The target is a JAB1/MPN/MOV34 metalloenzyme domain-containing protein from Sphingomonadales.

Target sequence: MWVMEIEVTSAVLKRLRSEAERAAPEECCGILLGGGNSIADALPAANVAQDPRRHFEVDPQTLVDAHRAARAGGPEVAGYYHSHPMGPAFPSATDRAMASGDGRIWAIIGKDDVTFWRDGEEGFLRLSCRLRER

Starting minibinder sequence: MTIEEVKEALKENIEALEYHIETLEQKLADRAAGKAPPGLEFQIEMYKKAIRNAIRAIERLIKILEGLEAQ

Co-folded model of the target and the binder:
Amino acid sequence: MWVMEIEVTSAVLKRLRSEAERAAPEECCGILLGGGNSIADALPAANVAQDPRRHFEVDPQTLVDAHRAARAGGPEVAGYYHSHPMGPAFPSATDRAMASGDGRIWAIIGKDDVTFWRDGEEGFLRLSCRLRER
Amino acid sequence: MTIEEVKEALKENIEALEYHIETLEQKLADRAAGKAPPGLEFQIEMYKKAIRNAIRAIERLIKILEGLEAQ
């Protein structure tokens, strides 16, 4: 049975919103770091998509480095984030096609909200978010 | 789903398919040009999978549309 709730620190939420604001009208993106069902850090990455106003692609070097760090005992790659500066904080058709069903968490930052989704084998599952101060 | 919702979902998925094809083409051009950024082969496989996923979504939506239009 999948966990329907995740914990996110207030620092992570602030960083996600700040990165989305700085990047607009382009999508920002990056990596969520944590363990279990908890997100404790966010690692910004360059958006290397051909059309960054409408799409995102996490810089491959940042992604490789994050996985290498996790294998060396650092924080696990819990998932990814990206922003929708001109649209809702919901997965697009592009997001759904890219999702591999690997159980990772996607955070989507809209203009007024941040939403969290589990990338399950049958599609994205909306997660509830509990804010943690630490 | 209504017929109109299915048609809108089809449009969105066709656009997603076109985008992932364009991205794959760029990755293949990079490989042919001798560029080797980290994870290029993994990305090529990832975008191939995204294309297959978009095609499957379109196929499912077409079947739903045919069923709704037969009513």
């Amino acid at each position: 049975m999948w966990v329907m709730e995740i914990e996110v620190t207030s620092a992570v939420l602030k960083r996600l919103r700040s990165e989305a604001e700085r990047a607009a009208p382009e999508e920002c993106c990056g990596i969520l770091l944590g363990g279990g069902n908890s997100i404790a850090d966010a690692l910004p990455a360059a958006n290397v998509a051909q059309d960054p106003r409408r799409h995102f692609e996490v810089d491959p070097q940042t992604l490789v480095d994050a996985h290498r760090a996790a294998r060396a005992g650092g924080p696990e790659v819990a998932g990814y984030y990206h922003s929708h500066p001109m649209g809702p904080a919901f997965p697009s058709a592009t997001d759904r096609a890219m999702a591999s069903g690997d159980g990772r968490i996607w955070a989507i930052i809209g203009k007024d909200d941040v939403t969290f989704w589990r990338d399950g084998e049958e599609g994205f599952l909306r997660l509830s978010c509990r804010l943690r101060e630490r | 789903m209504t017929i109109e919702e299915v048609k809108e979902a089809l449009k969105e998925n066709i656009e997603a398919l076109e985008y992932h094809i364009e991205t794959l083409e760029q990755k293949l051009a990079d490989r042919a040009a001798g560029k080797a950024p980290p994870g290029l082969e993994f990305q090529i496989e990832m975008y191939k999978k995204a294309i297959r996923n978009a095609i499957r979504a379109i196929e499912r939506l077409i079947k739903i549309l045919e069923g709704l239009e037969a009513q």

Every structure and every effect on binding described here is computed, and none is measured.

Q: The starting design is the first reference, meaning the best design so far. In its first helix, Y19 rests against the target's H55 and T94. What does Y19K do?

A: The mutation is predicted to be very harmful. The binder no longer has a reliable modelled position on the target. A slender, charged lysine probably cannot replace the broad surface of the aromatic ring. Y19 stays.

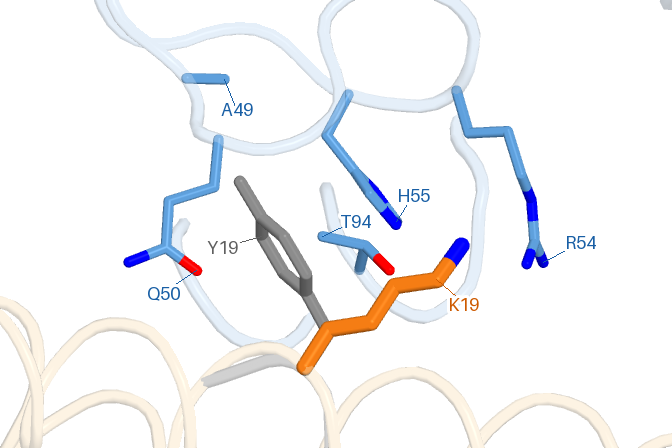
Y19K laid onto the reference pose, with the old side chain in gray, the new one in orange and target residues, including H55 and T94, in blue. In every panel, a dashed line is a polar contact in that particular model; only those that persist from model to model count as bonds in the text.

Q: In the binder's second helix, Q43 hydrogen-bonds to the target's E57 and lies against its P60. How does Q43E fare?

A: It is predicted to be severely harmful, and no convincing complex emerges. Glutamate has nearly the shape of glutamine, but it lacks the amide that donates a hydrogen bond, and its negative charge likely repels target E57. The reference keeps Q43.

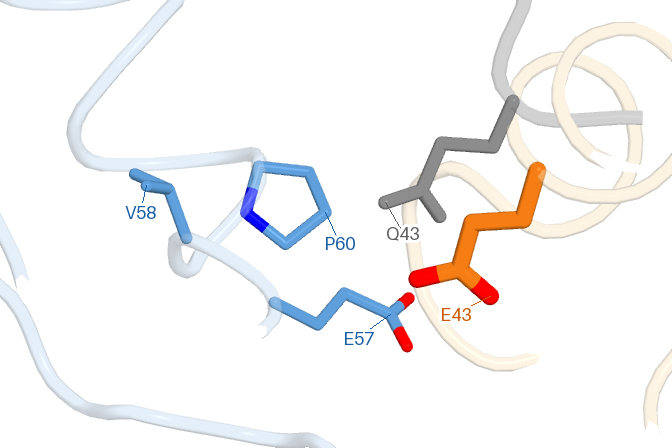
Q43E beside the target's E57, V58 and P60.

Q: E22, in the binder's first helix, only grazes the target's Q50. What happens when E22K reverses its charge?

A: The reversal is predicted to be harmless but brings no gain, so the reference stands. Lysine grazes target Q50 just as lightly, which suggests that little depends on this contact in the starting design.

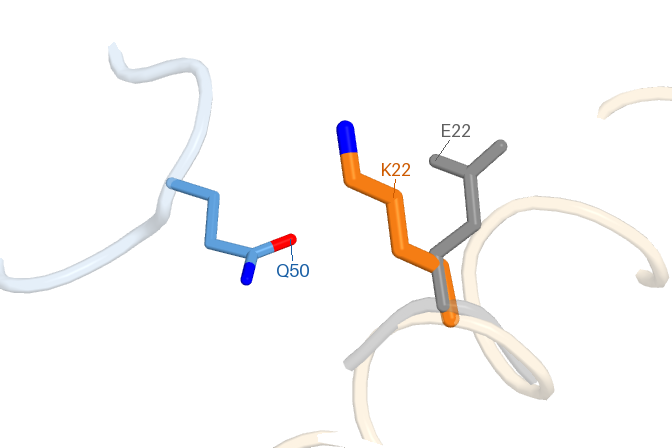
E22K with the target's Q50.

Q: What if the same glutamate, at the fringe of target Q50, is shortened and made neutral by E22T?

A: This too is predicted to be harmless, leaving the design about level with the reference. Threonine makes the same faint contact, so the position appears tolerant of both size and charge. The mutation is not kept.

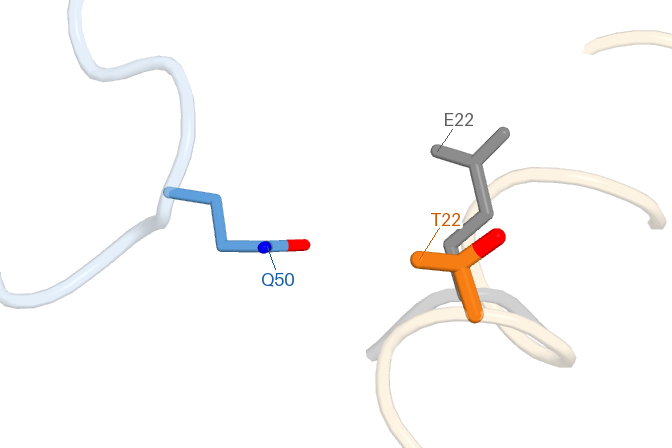
E22T with the target's Q50.

Q: The binder's A50, in the second helix, sits against the target's A97 and M98. What is the effect of A50E?

A: The prediction is that it is very harmful, and the binder cannot be placed with confidence. Alanine probably lets the helix approach closely, whereas glutamate would push a longer, charged group against two nonpolar residues. A50 remains.

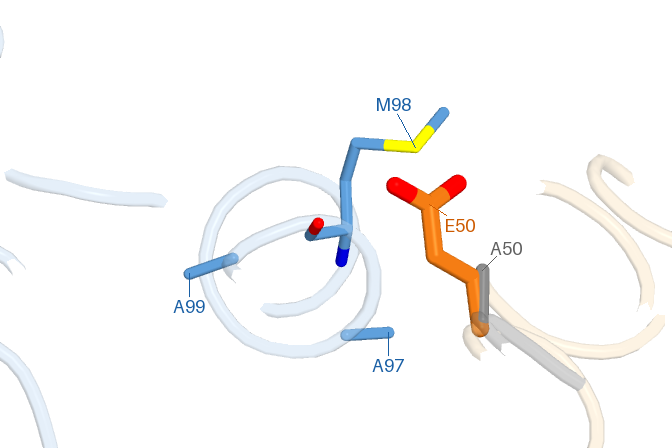
A50E laid onto the reference pose, with the target's A97, M98 and A99.

Q: One turn along that helix, the binder's A54 just brushes the target's A97. How does A54R compare with the reference?

A: Arginine is predicted to be highly harmful and is rejected. There is no dependable pose to inspect, but the long, charged side chain may lack room beside the target helix. A residue that makes little contact can still occupy a tight space.

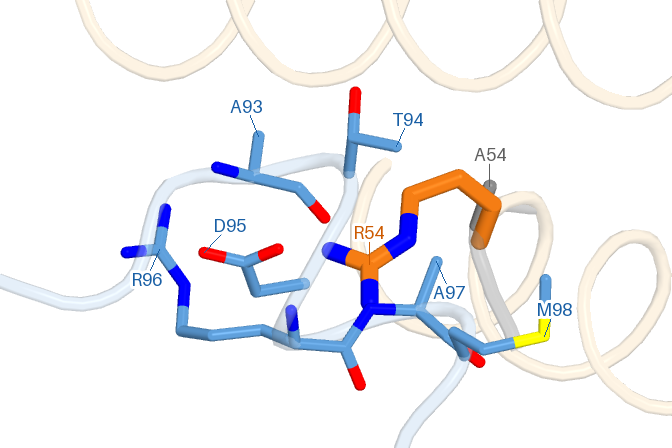
A54R laid onto the reference pose, with target residues A93 through M98.

Q: This trial returns to the binder's Y19, whose ring meets the target's H55 and T94. What does Y19N do?

A: A strongly harmful effect is predicted, with no settled arrangement of the two proteins. Both long, charged lysine and short, neutral asparagine fall far short here, which points to the lost tyrosine packing as the shared cause. The reference is unchanged.

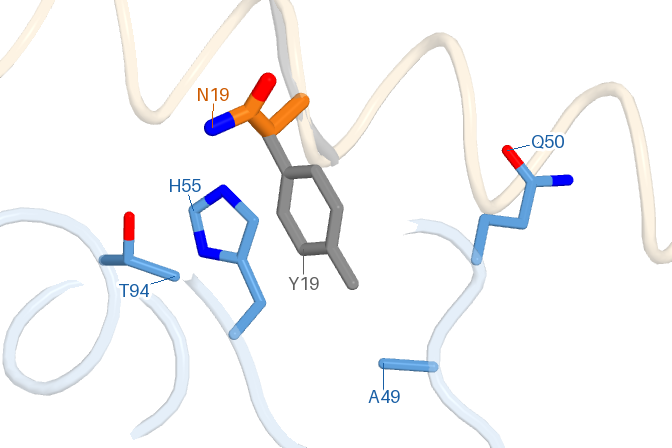
Y19N laid onto the reference pose, with the target's A49, Q50, H55 and T94.

Q: A50N puts an uncharged amide where the binder's alanine touches the target's A97 and M98. What follows?

A: The mutation is predicted to be very harmful and is dropped. The binder's placement is again uncertain, so negative charge is not needed to upset this site. Extra bulk or polarity, which asparagine and glutamate share, is the likelier problem.

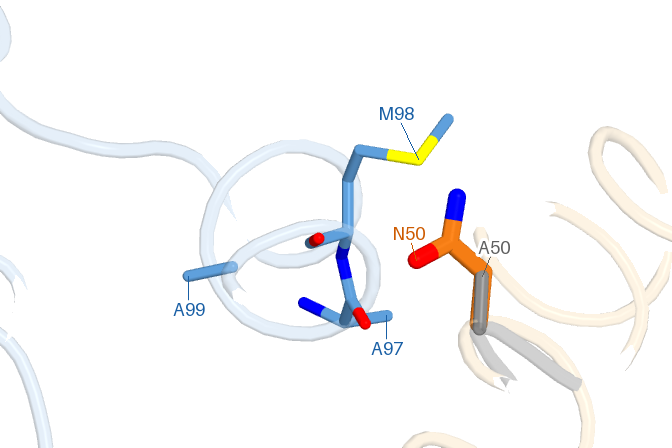
A50N laid onto the reference pose, with the target's A97, M98 and A99.

Q: G39 lies in the loop between the binder's helices and has no consistent contact with the target. What comes of G39A?

A: It is predicted to be helpful, and this variant becomes the reference. The new methyl group lightly touches target V64, while the binder's neighboring P38 gains contact with target P60. Alanine allows fewer backbone shapes than glycine, so it may steady the loop against this nonpolar patch.

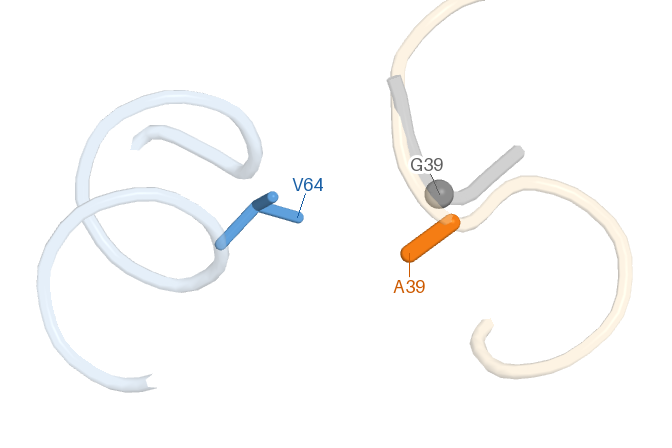
G39A with the target's V64.

Q: In the new reference, Y47 of the second helix leans on the target's M98. How does Y47D fare?

A: Aspartate is predicted to be severely harmful, leaving no trustworthy model of the complex. The mutation likely strips a large packing surface from the methionine, and it may also put negative charge near target E57. Y47 is retained.

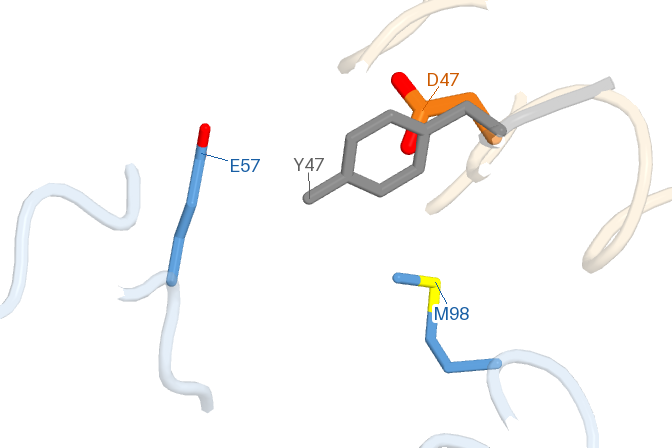
Y47D laid onto the reference pose, with the target's E57 and M98.

Q: In the binder's first helix, E12 skims the target's A93, and E22 now makes no lasting contact. What does E12D/E22K do?

A: Together the mutations are predicted to be helpful, and both join G39A in the reference. The binder's D12 still only skims target A93, while K22 settles against target Q50. That packing may contribute, but E22K alone is neutral in the starting design and E12D has no separate trial, so neither can take the credit.

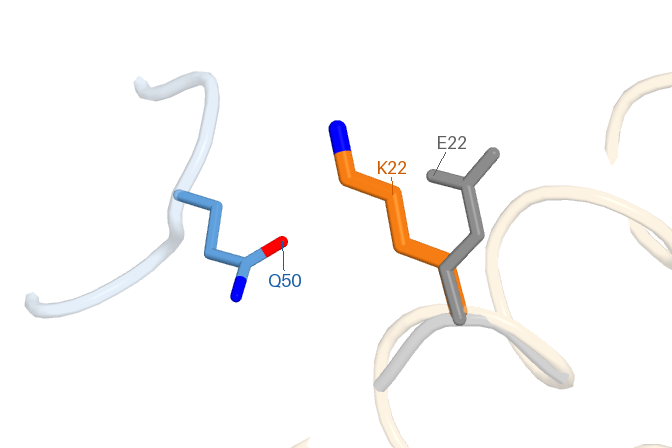
The E22K mutation of E12D/E22K, with the target's Q50.

Q: The binder's A16, in the first helix, nestles against the target's A93 and T94. What happens when A16S adds a hydroxyl?

A: The addition is predicted to be harmful, so A16 stays. Serine touches the same two residues, but the binder's H20 loses its hydrogen bond to the backbone of target T94. A polar group may sit poorly in this close contact and shift the neighboring turn of helix.

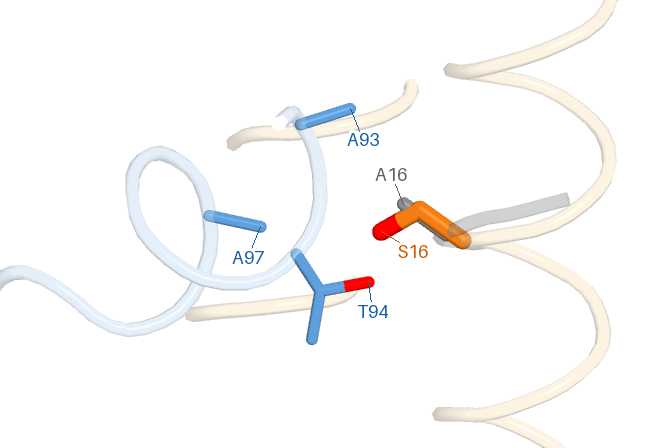
A16S with the target's A93, T94 and A97.

Q: The binder's Q43 still hydrogen-bonds to target E57 and touches target P60. What does Q43E do now that the reference carries E12D/E22K/G39A?

A: Once more it is predicted to be very harmful, and it is discarded. No credible docked arrangement is found. The gains elsewhere apparently cannot offset replacing a hydrogen bond with two facing negative charges.

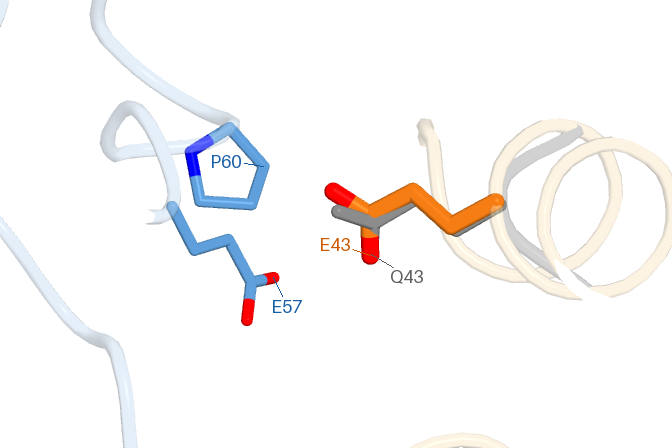
Q43E laid onto the reference pose, with the target's E57 and P60.

Q: A9, early in the binder's first helix, has no regular partner on the target. What is the effect of A9E?

A: The mutation is predicted to be harmless, with no real advantage, and is not carried forward. The glutamate does form a salt bridge with target R96. Such a pair may add little if it is exposed, because water already interacts well with both charges.

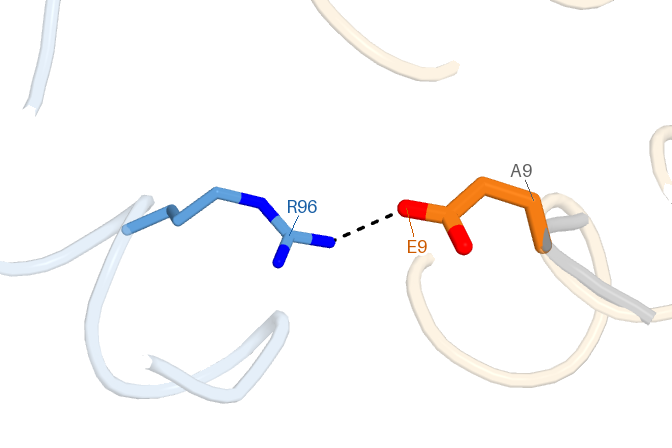
A9E with the target's R96.

Q: H20, in the binder's first helix, hydrogen-bonds to the backbone of target T94 and touches target M98. The binder's loop residue P38 lies against the target's P60 and Q61. How does H20Y/P38I fare?

A: The pair is predicted to be harmful, and neither mutation is kept. Y20 preserves the hydrogen bond and contacts the target's T94, A97 and M98, while I38 adds target V64 to the proline's partners. The binder's Y47 also gains a hydrogen bond to target E57. These added contacts do not explain the decline. Tyrosine may crowd its site, or losing proline may loosen the loop, but the trial cannot separate the two.

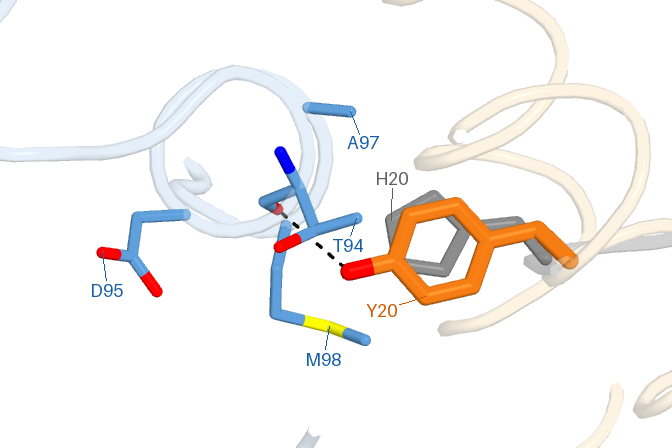
The H20Y mutation of H20Y/P38I, with the target's T94, D95, A97 and M98.

Q: What if the binder's H20, with its bond to the target's T94 backbone and its contact with target M98, is changed on its own by H20L?

A: Leucine is predicted to be very helpful and enters the reference. It gives up the hydrogen bond and keeps the contact with target M98. A medium-sized nonpolar side chain probably suits the methionine better, and histidine's bond may not have repaid the cost of taking a polar ring out of water.

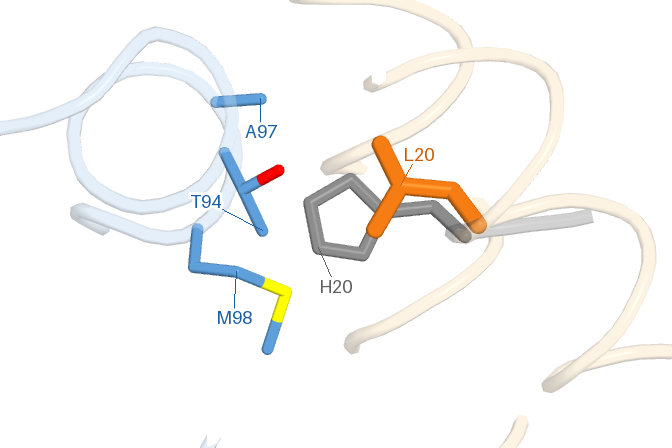
H20L with the target's T94, A97 and M98.

Q: K27, in the binder's first helix, forms a salt bridge with target E57, and the binder's Y47 rests on target M98. What does K27R/Y47F do?

A: Although both mutations are conservative, the combination is predicted to be harmful, and the reference holds. R27 keeps the salt bridge and F47 keeps the packing. However, the binder's Q43 loses its hydrogen bond to target E57, while the binder's Y19 gains one. The rearranged bonding around E57 may be less favorable, though the cost cannot be assigned to either mutation alone.

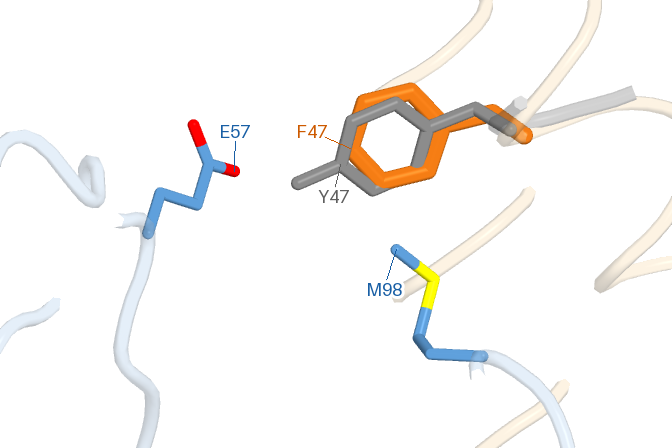
The Y47F mutation of K27R/Y47F, with the target's E57 and M98.

Q: The binder's L20 lies against the target's M98. What comes of L20R?

A: It is predicted to be highly harmful, and L20 stays. The variant has no well-defined position on the target. A long, charged side chain likely fits badly here, in keeping with a site that prefers compact, nonpolar packing.

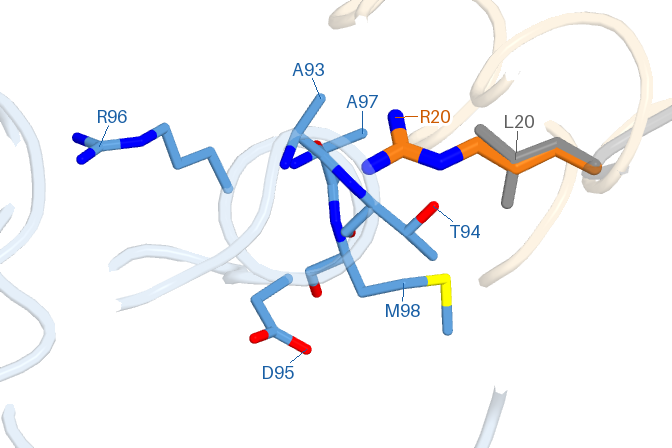
L20R laid onto the reference pose, with target residues A93 through M98.

The best design overall carries E12D/H20L/E22K/G39A. It is predicted to be a far better binder than the starting design, and its interface is modelled with confidence.

Final sequence: MTIEEVKEALKDNIEALEYLIKTLEQKLADRAAGKAPPALEFQIEMYKKAIRNAIRAIERLIKILEGLEAQ

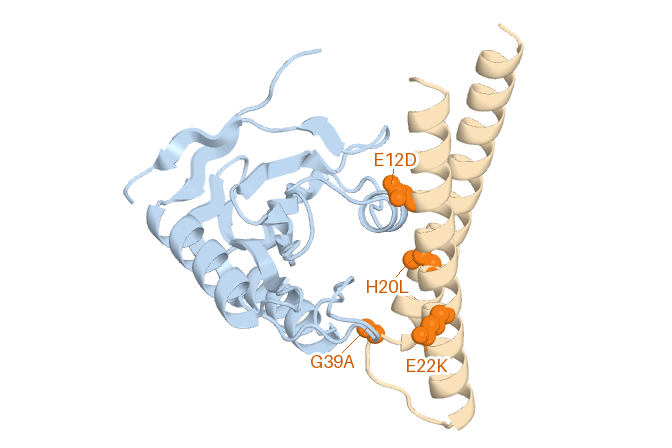
The whole final complex, with the target in pale blue, the binder in pale orange and the side chains of E12D/H20L/E22K/G39A as orange spheres.

The predictions favor a binder that fits closely around the target's stretch from A93 to M98 with mostly nonpolar side chains. The binder's L20, M46, Y47 and A50 surround target M98, with leucine the best residue tried at position 20. Small alanines are preferred at binder positions 16, 50 and 54, and tyrosines at 47 and at 19, where the ring covers the target's H55 and T94.

Target E57 is best served by a hydrogen-bond donor and a positive charge, supplied by the binder's Q43 and K27. In the final model, the binder's Q26 also hydrogen-bonds to target Q50, and its K49 and N53 to the backbone of target S100 and A97 respectively, although no trial tests these three or M46. At the margins, the predictions favor alanine at binder position 39 and the D12/K22 pair.

They argue against charge at binder positions 19 and 20, acidic residues at 43 and 47, and larger, more polar replacements for the close-fitting alanines. They also give no reason to pursue contacts for their own sake: an added salt bridge can make no difference, while trading a hydrogen bond for suitable nonpolar packing can greatly improve predicted binding.